Mutating a nanobody against an HPt domain-containing protein

The target is an HPt domain-containing protein from Monoglobus pectinilyticus: MTIIEFWDELGIDKDEVSARFVGNMDLAAKCTMKYIDDNTFNELQTAMAEQNYSGIEIAAHTLKGVAGNLGFSEIQKIGQRMVDNVRANIYDSLDEDFEKLKIEQKKVCELAKQL

The starting nanobody, numbered sequentially along its chain, is: QVQLVETGGGLVQTGGSLRLSCKASGRLDGDYVSGWFRQAPGKERDFVAKIKWSNGSTTYADSVKGRFTISRDNASNMVYLLMNNLKPEDTAVYYCAAALDLLSDLEDEEYYLYWGQGTQVTVSS

Modelled complex:
Amino acid sequence: MTIIEFWDELGIDKDEVSARFVGNMDLAAKCTMKYIDDNTFNELQTAMAEQNYSGIEIAAHTLKGVAGNLGFSEIQKIGQRMVDNVRANIYDSLDEDFEKLKIEQKKVCELAKQL
Amino acid sequence: QVQLVETGGGLVQTGGSLRLSCKASGRLDGDYVSGWFRQAPGKERDFVAKIKWSNGSTTYADSVKGRFTISRDNASNMVYLLMNNLKPEDTAVYYCAAALDLLSDLEDEEYYLYWGQGTQVTVSS
């Protein structure tokens, strides 16, 4: 599957993400495939299991930044919400948000394997 | 649309120092990594140093570690390479570059989206 077909399947704004990569479609695909192997999601999962709120903030902040640049807007939105809540010392919605994030992460990673 | 312009190259004697500057015409923010690469005559372009804009984290090639320092100034949108104890082997065209901060290993030049035109550094014996 091409990176353009990948963006289409996910409803990603192709013009916006293509512009970030200066039209370099091969680099966009390489970076999207590298997202599958990035350890940030696993770090977030570990921090959630340990109730390490500082670790949750750091990993969620990293994840939202990478996801946003790759066009994964729902992951970015959930990650930003988790960061904002930790900074405000609001912890009661983190489990629900993380469950939603896992669903989106699985969807993106399963499709990215076909690149 | 980020344009990068290097300055500060020149001729220096062995053991001397130079500071290279890289000005970005577009905004580099926490989504970016800036790097320096160099190309010696007849050689491939090699990684020198990188800095994350988000937190200032730095990485250096082994050949320059302890002699070179990369730094950034968020207010002026500048990246610097301070080169101390220069050797003839450091003679090269030095390029400033920028990449999206998406990968832990941004030492490979193919991941860099924006490049300056380069500045010559010549180290005489």
């Amino acid at each position: 599957m091409t990176i353009i077909e990948f963006w289409d399947e996910l409803g990603i704004d192709k013009d916006e993400v293509s512009a970030r990569f200066v039209g370099n479609m091969d680099l966009a695909a390489k970076c999207t495939m590298k997202y599958i192997d990035d350890n940030t999601f696993n770090e977030l999962q570990t921090a959630m299991a340990e109730q390490n709120y500082s670790g949750i903030e750091i990993a969620a902040h990293t994840l939202k930044g990478v996801a946003g640049n790759l066009g994964f807007s729902e992951i970015q939105k959930i990650g930003q919400r988790m960061v904002d809540n930790v900074r405000a010392n609001i912890y009661d919605s983190l489990d629900e948000d993380f469950e939603k994030l896992k669903i989106e992460q699985k969807k993106v990673c399963e499709l990215a394997k076909q690149l | 649309q980020v344009q990068l312009v290097e300055t500060g190259g020149g001729l220096v004697q062995t053991g001397g120092s130079l500071r290279l500057s890289c000005k970005a015409s577009g905004r580099l923010d926490g989504d970016y990594v800036s790097g320096w690469f160099r190309q010696a005559p007849g050689k491939e372009r090699d990684f020198v140093a990188k800095i994350k804009w988000s937190n200032g984290s730095t990485t250096y090639a082994d050949s320059v570690k302890g002699r070179f320092t990369i730094s950034r100034d968020n207010a002026s949108n500048m990246v610097y390479l301070l080169m101390n104890n220069l050797k003839p082997e450091d003679t090269a065209v030095y390029y400033c570059a920028a990449a999206l901060d998406l990968l832990s290993d941004l030492e490979d030049e193919e991941y860099y989206l924006y490049w300056g035109q380069g500045t010559q550094v010549t180290v005489s014996s």

Every structure and binding effect here is a model's prediction, and none is an experimental finding.

With threonine in place of Asp101, lysine in place of Glu110 and isoleucine in place of Leu113, all in CDR3, is the binder predicted to bind better or worse? Far worse than the starting design, which remains our reference, the best so far. The mutant cannot be placed reliably. Glu110 forms a salt bridge with the target's Lys30, so lysine may turn attraction into repulsion, though the other mutations could share the blame.

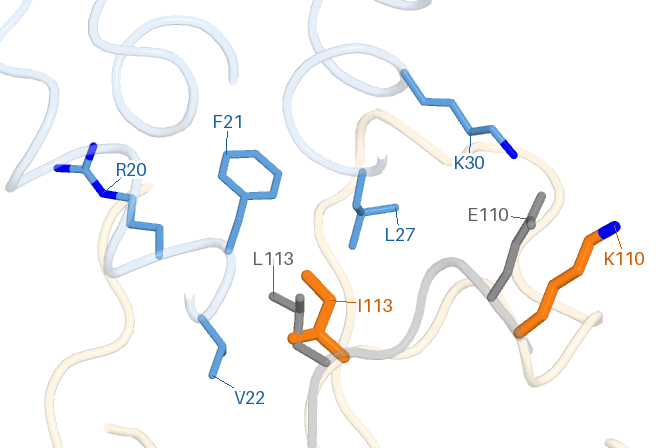
Isoleucine 113 and lysine 110 with target Arg20, Phe21, Val22, Leu27 and Lys30; old side chains are gray, new ones orange and target residues blue. These views use one predicted model apiece and draw its polar contacts as dashes; the text counts only contacts that most of the models share.

Do tyrosine in place of Asp31, in CDR1, and arginine in place of Tyr114, in CDR3, make a better or a worse predicted binder? Neither; it stays comparable, and we keep the reference. Asp31 rests against the target's Asn69, while tyrosine also reaches Gly65 and hydrogen-bonds to Gln76 and, through backbone, to Asn69. Arginine, however, only grazes target Val22, where Tyr114 sits snugly. Gain and loss may cancel.

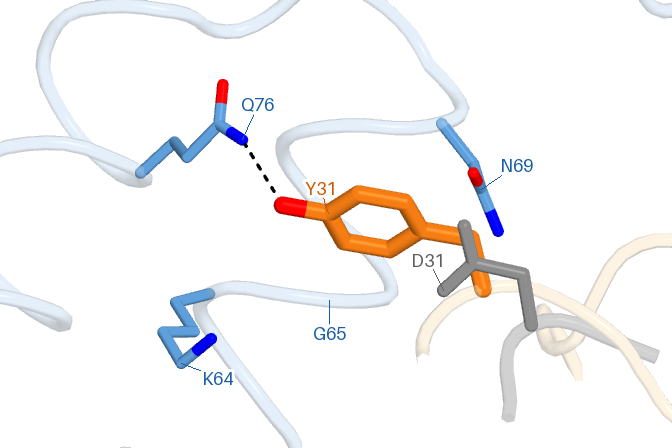
Tyrosine 31 with target Lys64, Gly65, Asn69 and Gln76.

Does predicted binding survive asparagine in place of Leu100 and lysine in place of Tyr111? No, it weakens greatly, and no dependable pose emerges. In the reference, Leu100 lies against the target's Arg20 and Phe21, and Tyr111 against its Leu27 and Cys31. These largely greasy surfaces probably suit an amide and a charged amine poorly.

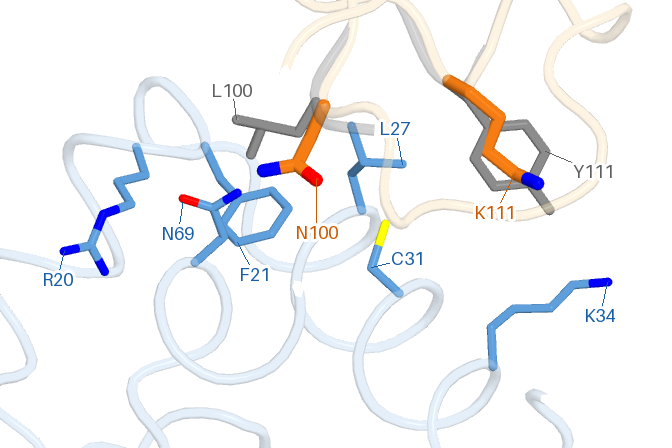
Lysine 111 and asparagine 100, laid onto the reference pose, near target Arg20, Phe21, Leu27 and Cys31.

Suppose I claim that tryptophan in place of Asp31, phenylalanine in place of Leu100 and isoleucine in place of Leu113 improve predicted binding. Do you agree? You should disagree; the mutant fares far worse, with its position uncertain. Leu100 and Leu113 both meet the target's Phe21, and their replacements are still hydrophobic. Shape may matter as much as greasiness, but we cannot single out a mutation.

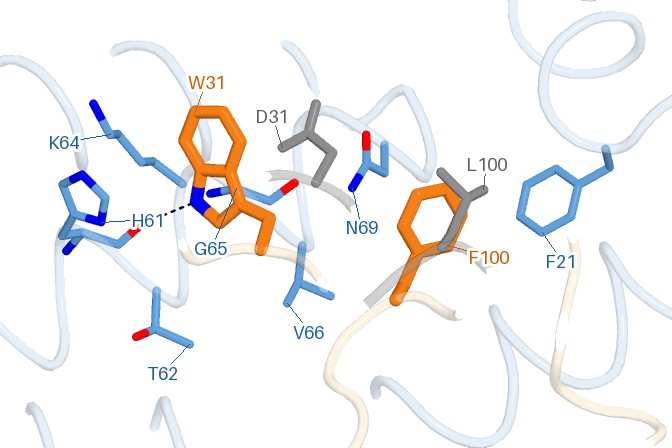
Tryptophan 31 and phenylalanine 100 near target Phe21, Gly65, Val66 and Asn69.

Which is expected to bind more tightly, the reference or a mutant with tryptophan in place of Asp101 and arginine in place of Tyr114? The reference, by a wide margin; the mutant finds no convincing pose. Arginine at 114 was tolerated alongside Tyr31, so suspicion falls on the tryptophan. Asp101 only brushes the target's Val66, yet it may help shape the loop.

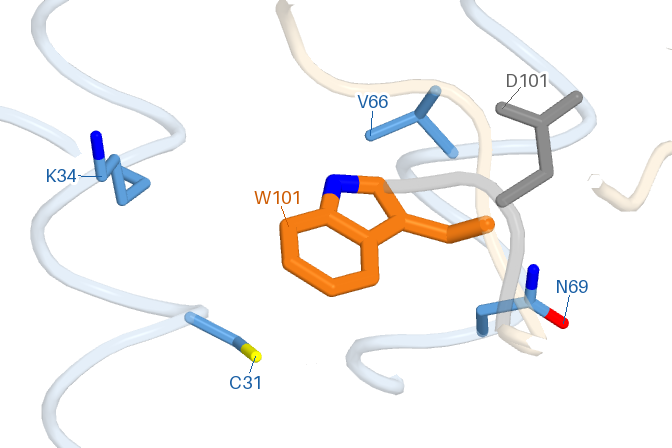
Tryptophan 101 with target Cys31, Lys34, Val66 and Asn69.

Do proline in place of Leu100 and phenylalanine in place of Tyr114 leave predicted binding better or worse? Worse, and again the pose is unsettled. Phenylalanine retains the ring that meets the target's Val22. Proline seems the harsher change, since it restricts the backbone and lacks leucine's reach toward target Arg20 and Phe21.

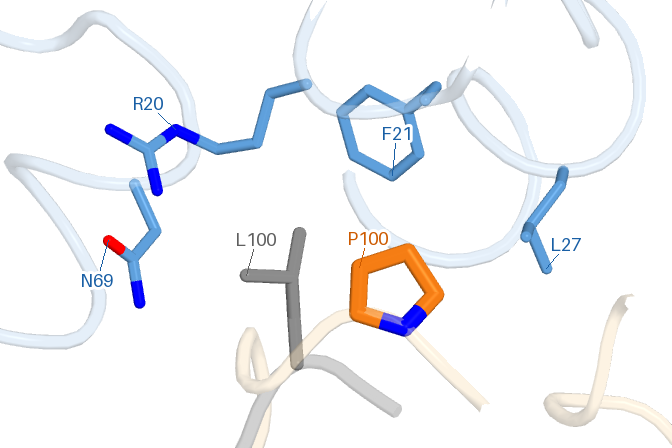
Proline 100 with target Arg20, Phe21, Leu27 and Asn69.

Take tryptophan in place of Leu100, aspartate in place of Leu102 and leucine in place of Tyr111: a better or a worse binder? A far worse one is predicted, with no trustworthy placement. Leu102 nestles among the target's Phe21, Cys31, Val66, Asn69 and Leu70. Burying a charge in that mostly nonpolar patch is probably costly, although both other mutations also disturb contacts.

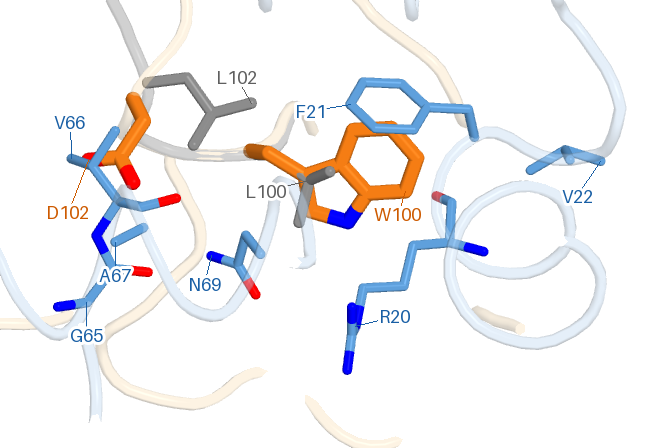
Aspartate 102 and tryptophan 100, laid onto the reference pose, near target Arg20, Phe21, Val66 and Asn69.

Does modelled binding come through tyrosine in place of Asp101 and serine in place of Leu113 intact? No, it falls sharply, and the binding geometry is unresolved. Serine is small and polar, a poor substitute for a leucine covering the target's Phe21, Val22 and Leu27. Losing Asp101 may hurt as well.

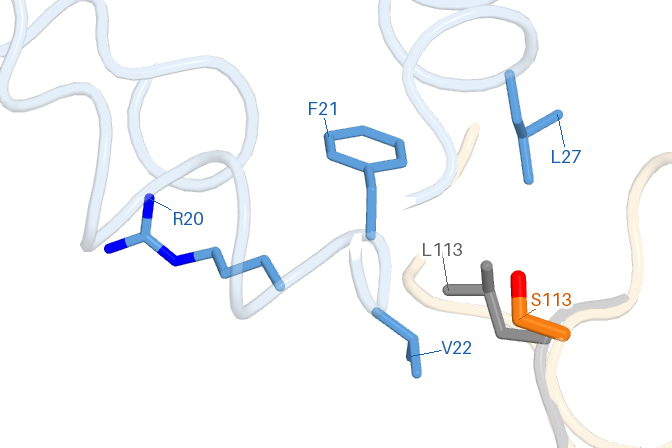
Serine 113, laid onto the reference pose, with target Arg20, Phe21, Val22 and Leu27.

Would you agree that isoleucine in place of Leu103, arginine in place of Tyr111 and proline in place of Leu113 give a better predicted binder? I would disagree; it is about equal, but it docks differently. Residue 103 leaves the target's Lys34 and takes over Leu113's patch on Phe21, Val22 and Leu27. Proline moves to target Thr62, Gly65 and Val66, while arginine hydrogen-bonds to Asn69, near the like charge of Arg20. This says little about the original pose, and the reference stands.

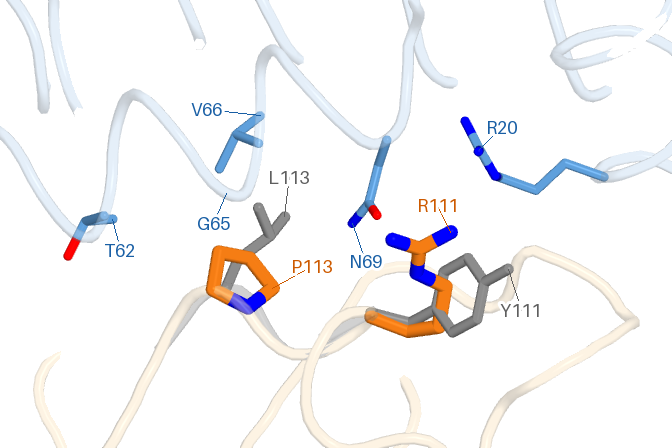
Proline 113 and arginine 111 near target Arg20, Thr62, Val66 and Asn69, with the old binder laid onto the new pose.

Compare the reference with a mutant carrying valine in place of Leu102 and asparagine in place of Ser104: which is predicted to bind more tightly? The mutant, which becomes our reference. Valine gives up the target's Phe21 and Val66 but keeps Cys31, Asn69 and Leu70. Ser104 had no lasting contact, whereas the longer asparagine hydrogen-bonds to target Asp38 and Thr40. The binder's Asp101 also gains a backbone hydrogen bond to Asn69. The new bonds plausibly help, though neither mutation is tested alone.

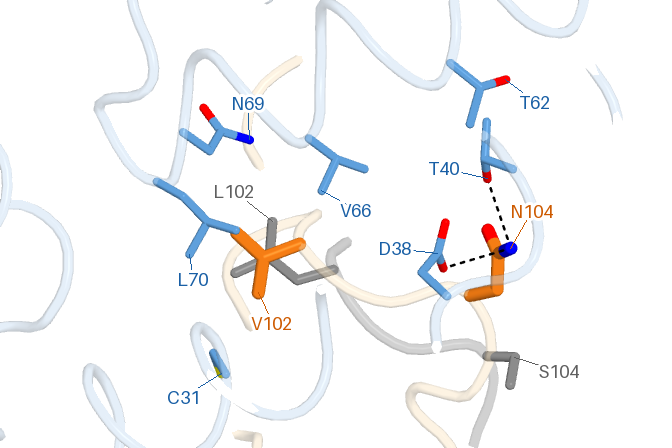
Valine 102 and asparagine 104 near target Cys31, Asp38, Thr40, Asn69 and Leu70.

Is predicted binding better or worse with valine in place of Leu113 and serine in place of Tyr114? Worse. Valine still meets the target's Phe21 and Leu27 and adds Val22, but serine scarcely reaches Val22, and the binder's Asp31 slips off target Asn69. Losing the ring may contribute, although arginine at 114 showed that it is not always needed.

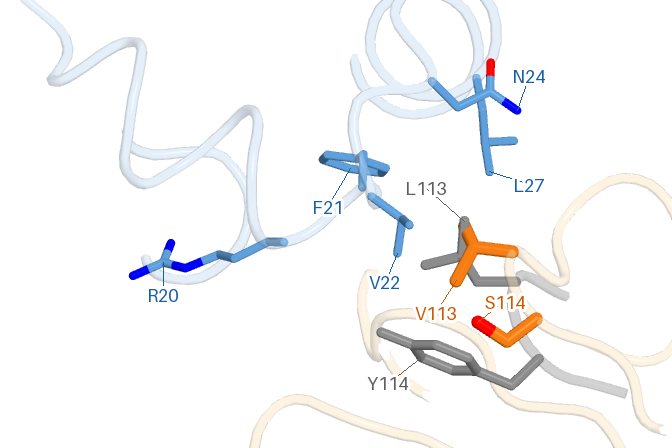
Valine 113 and serine 114 near target Phe21, Val22 and Leu27.

Do tyrosine in place of Val102, valine in place of Leu103 and phenylalanine in place of Tyr111 make a better or a worse binder? A far worse one, by prediction, without a credible pose. Tyrosine may be too large for valine's niche among the target's Cys31, Asn69 and Leu70, but the changes beside target Lys34 and Leu27 cloud the verdict.

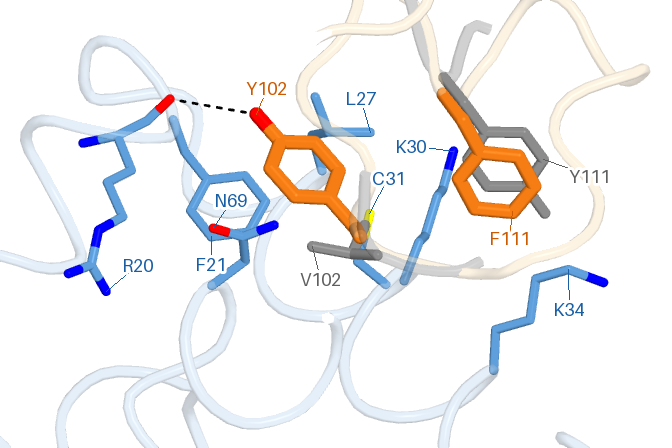
Tyrosine 102 and phenylalanine 111 near target Leu27, Cys31, Lys34 and Asn69.

Does predicted binding withstand isoleucine in place of Leu100 and phenylalanine in place of both Leu113 and Tyr114? No, it drops steeply. Residue 113 loses the target's Phe21 and holds only Leu27, while residues 100 and 114 keep their partners. A poor fit of the new ring at 113 is possible, but such modest contact changes hardly explain so large a fall.

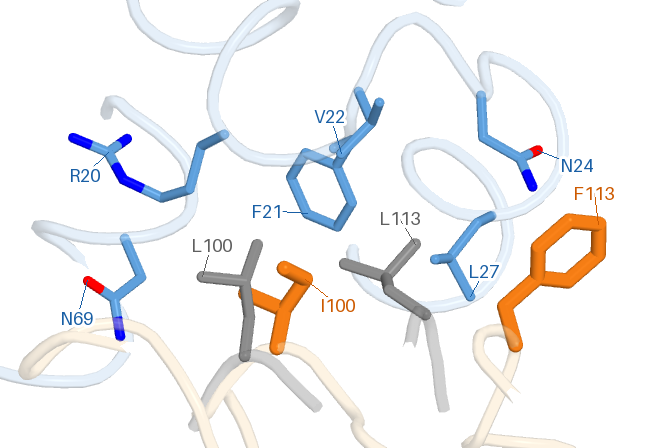
Phenylalanine 113 and isoleucine 100 near target Arg20, Phe21, Val22 and Leu27.

Here is a claim: arginine in place of both Asp31 and Lys52, the latter in CDR2, improves predicted binding. Agree or disagree? Agree; it improves greatly, and this mutant is the new reference. Arg31 makes a backbone hydrogen bond to the target's Asn69, despite lying near the like-charged Arg20. Arg52 lightly touches target Thr62 and Val66, where lysine had no steady contact. These contacts do not account for the size of the gain, or tell us which arginine earns it.

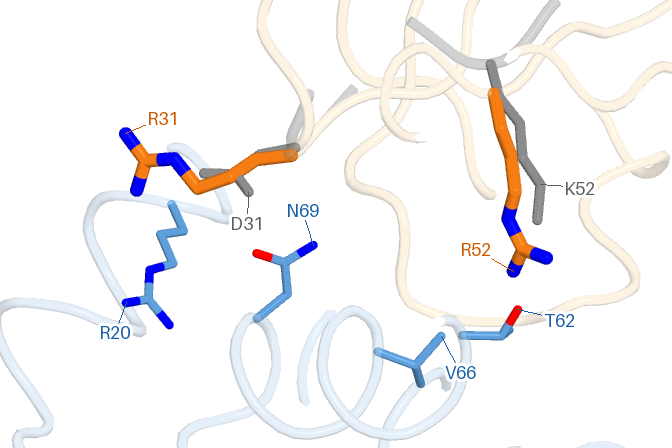
Arginines 31 and 52 with target Arg20, Thr62, Val66 and Asn69.

Which should bind more tightly in the model, the reference or a mutant with asparagine in place of Asp29, methionine in place of Leu103 and phenylalanine in place of Tyr111? The mutant, and we carry all three forward. Residue 29, in CDR1, stays clear of the target. Flexible methionine keeps target Lys34 and adds Cys31, and phenylalanine trades Leu27 and Lys30 for Lys34 while retaining Cys31. Both may cover the cysteine and the lysine's hydrocarbon stem well. The binder's Arg31 also settles against target Arg20 and adds a hydrogen bond to Asn69.

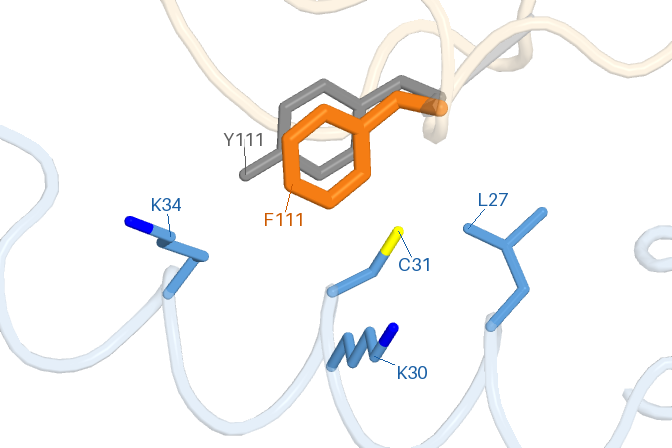
Phenylalanine 111 with target Leu27, Lys30, Cys31 and Lys34.

With tryptophan in place of Val102, serine in place of Asn104 and phenylalanine in place of Tyr114, is predicted binding better or worse? Far worse. Tryptophan leaves the target's Leu70 for Lys34, and the binder's Met103 loses target Cys31, which suggests crowding. Serine forfeits asparagine's hydrogen bonds to target Asp38, Asn39 and Thr40. Residue 114 still meets Val22.

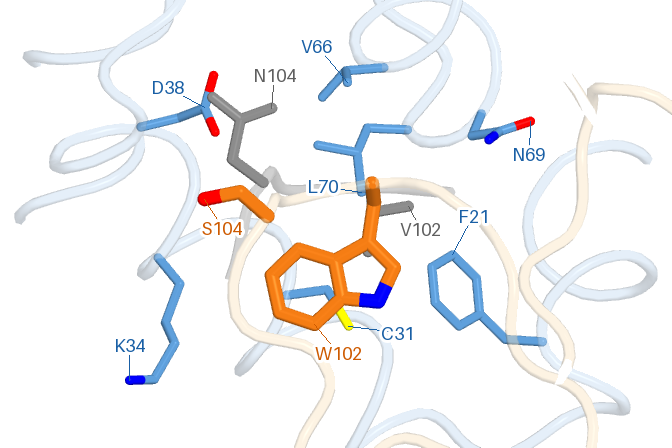
Tryptophan 102 and serine 104 near target Cys31, Lys34, Asp38 and Leu70.

Do arginine in place of Asp101 and aspartate in place of Glu110 yield a better or a worse predicted binder? A far worse one. Yet the salt bridge to the target's Lys30 persists, and arginine keeps the backbone hydrogen bond to Asn69 while adding a bond to Thr62's backbone. The binder's Asn104 loses its bond to target Asn39, but the contacts leave most of the decline unexplained.

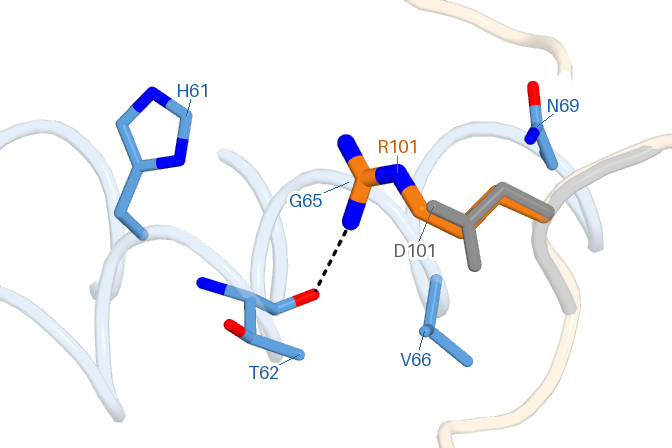
Arginine 101 with target His61, Thr62, Gly65, Val66 and Asn69.

The best design overall therefore carries Asn29, Arg31, Arg52, Val102, Met103, Asn104 and Phe111. It has a confidently modelled interface and is predicted to bind far better than the start: QVQLVETGGGLVQTGGSLRLSCKASGRLNGRYVSGWFRQAPGKERDFVAKIRWSNGSTTYADSVKGRFTISRDNASNMVYLLMNNLKPEDTAVYYCAAALDVMNDLEDEEFYLYWGQGTQVTVSS

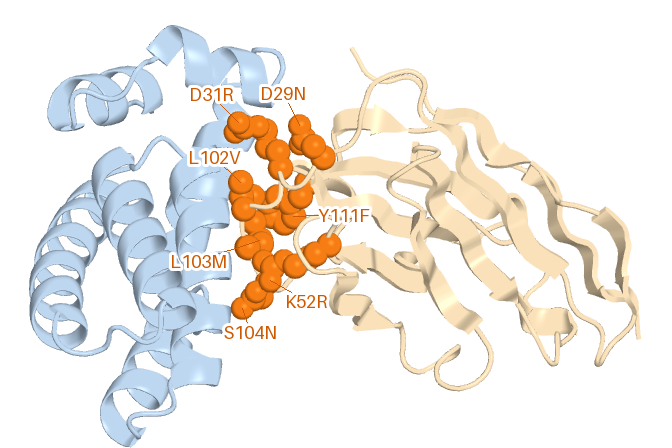
The final complex, with the target pale blue, the binder pale orange and side chains that differ from the start as orange spheres.

What, then, does this target want? The predictions favor a hydrophobic CDR3 face: leucines at 100 and 113 around the target's Phe21, a compact aliphatic residue at 102 against Cys31 and Leu70, methionine at 103 and phenylalanine at 111 over Cys31 and Lys34, and tyrosine at 114 on Val22. Around that face they favor Asn104 bonding to the target's Asp38, Asn39 and Thr40, Glu110 pairing with Lys30, Asp101 and Arg31 bonding to Asn69, and Arg52 alongside.

They disfavor a charge or large ring at 102, replacing Leu100 or Asp101, and, in this pose, replacing Leu113. Because the mutations always come in groups, take these as patterns across mutants, with no single residue's effect established.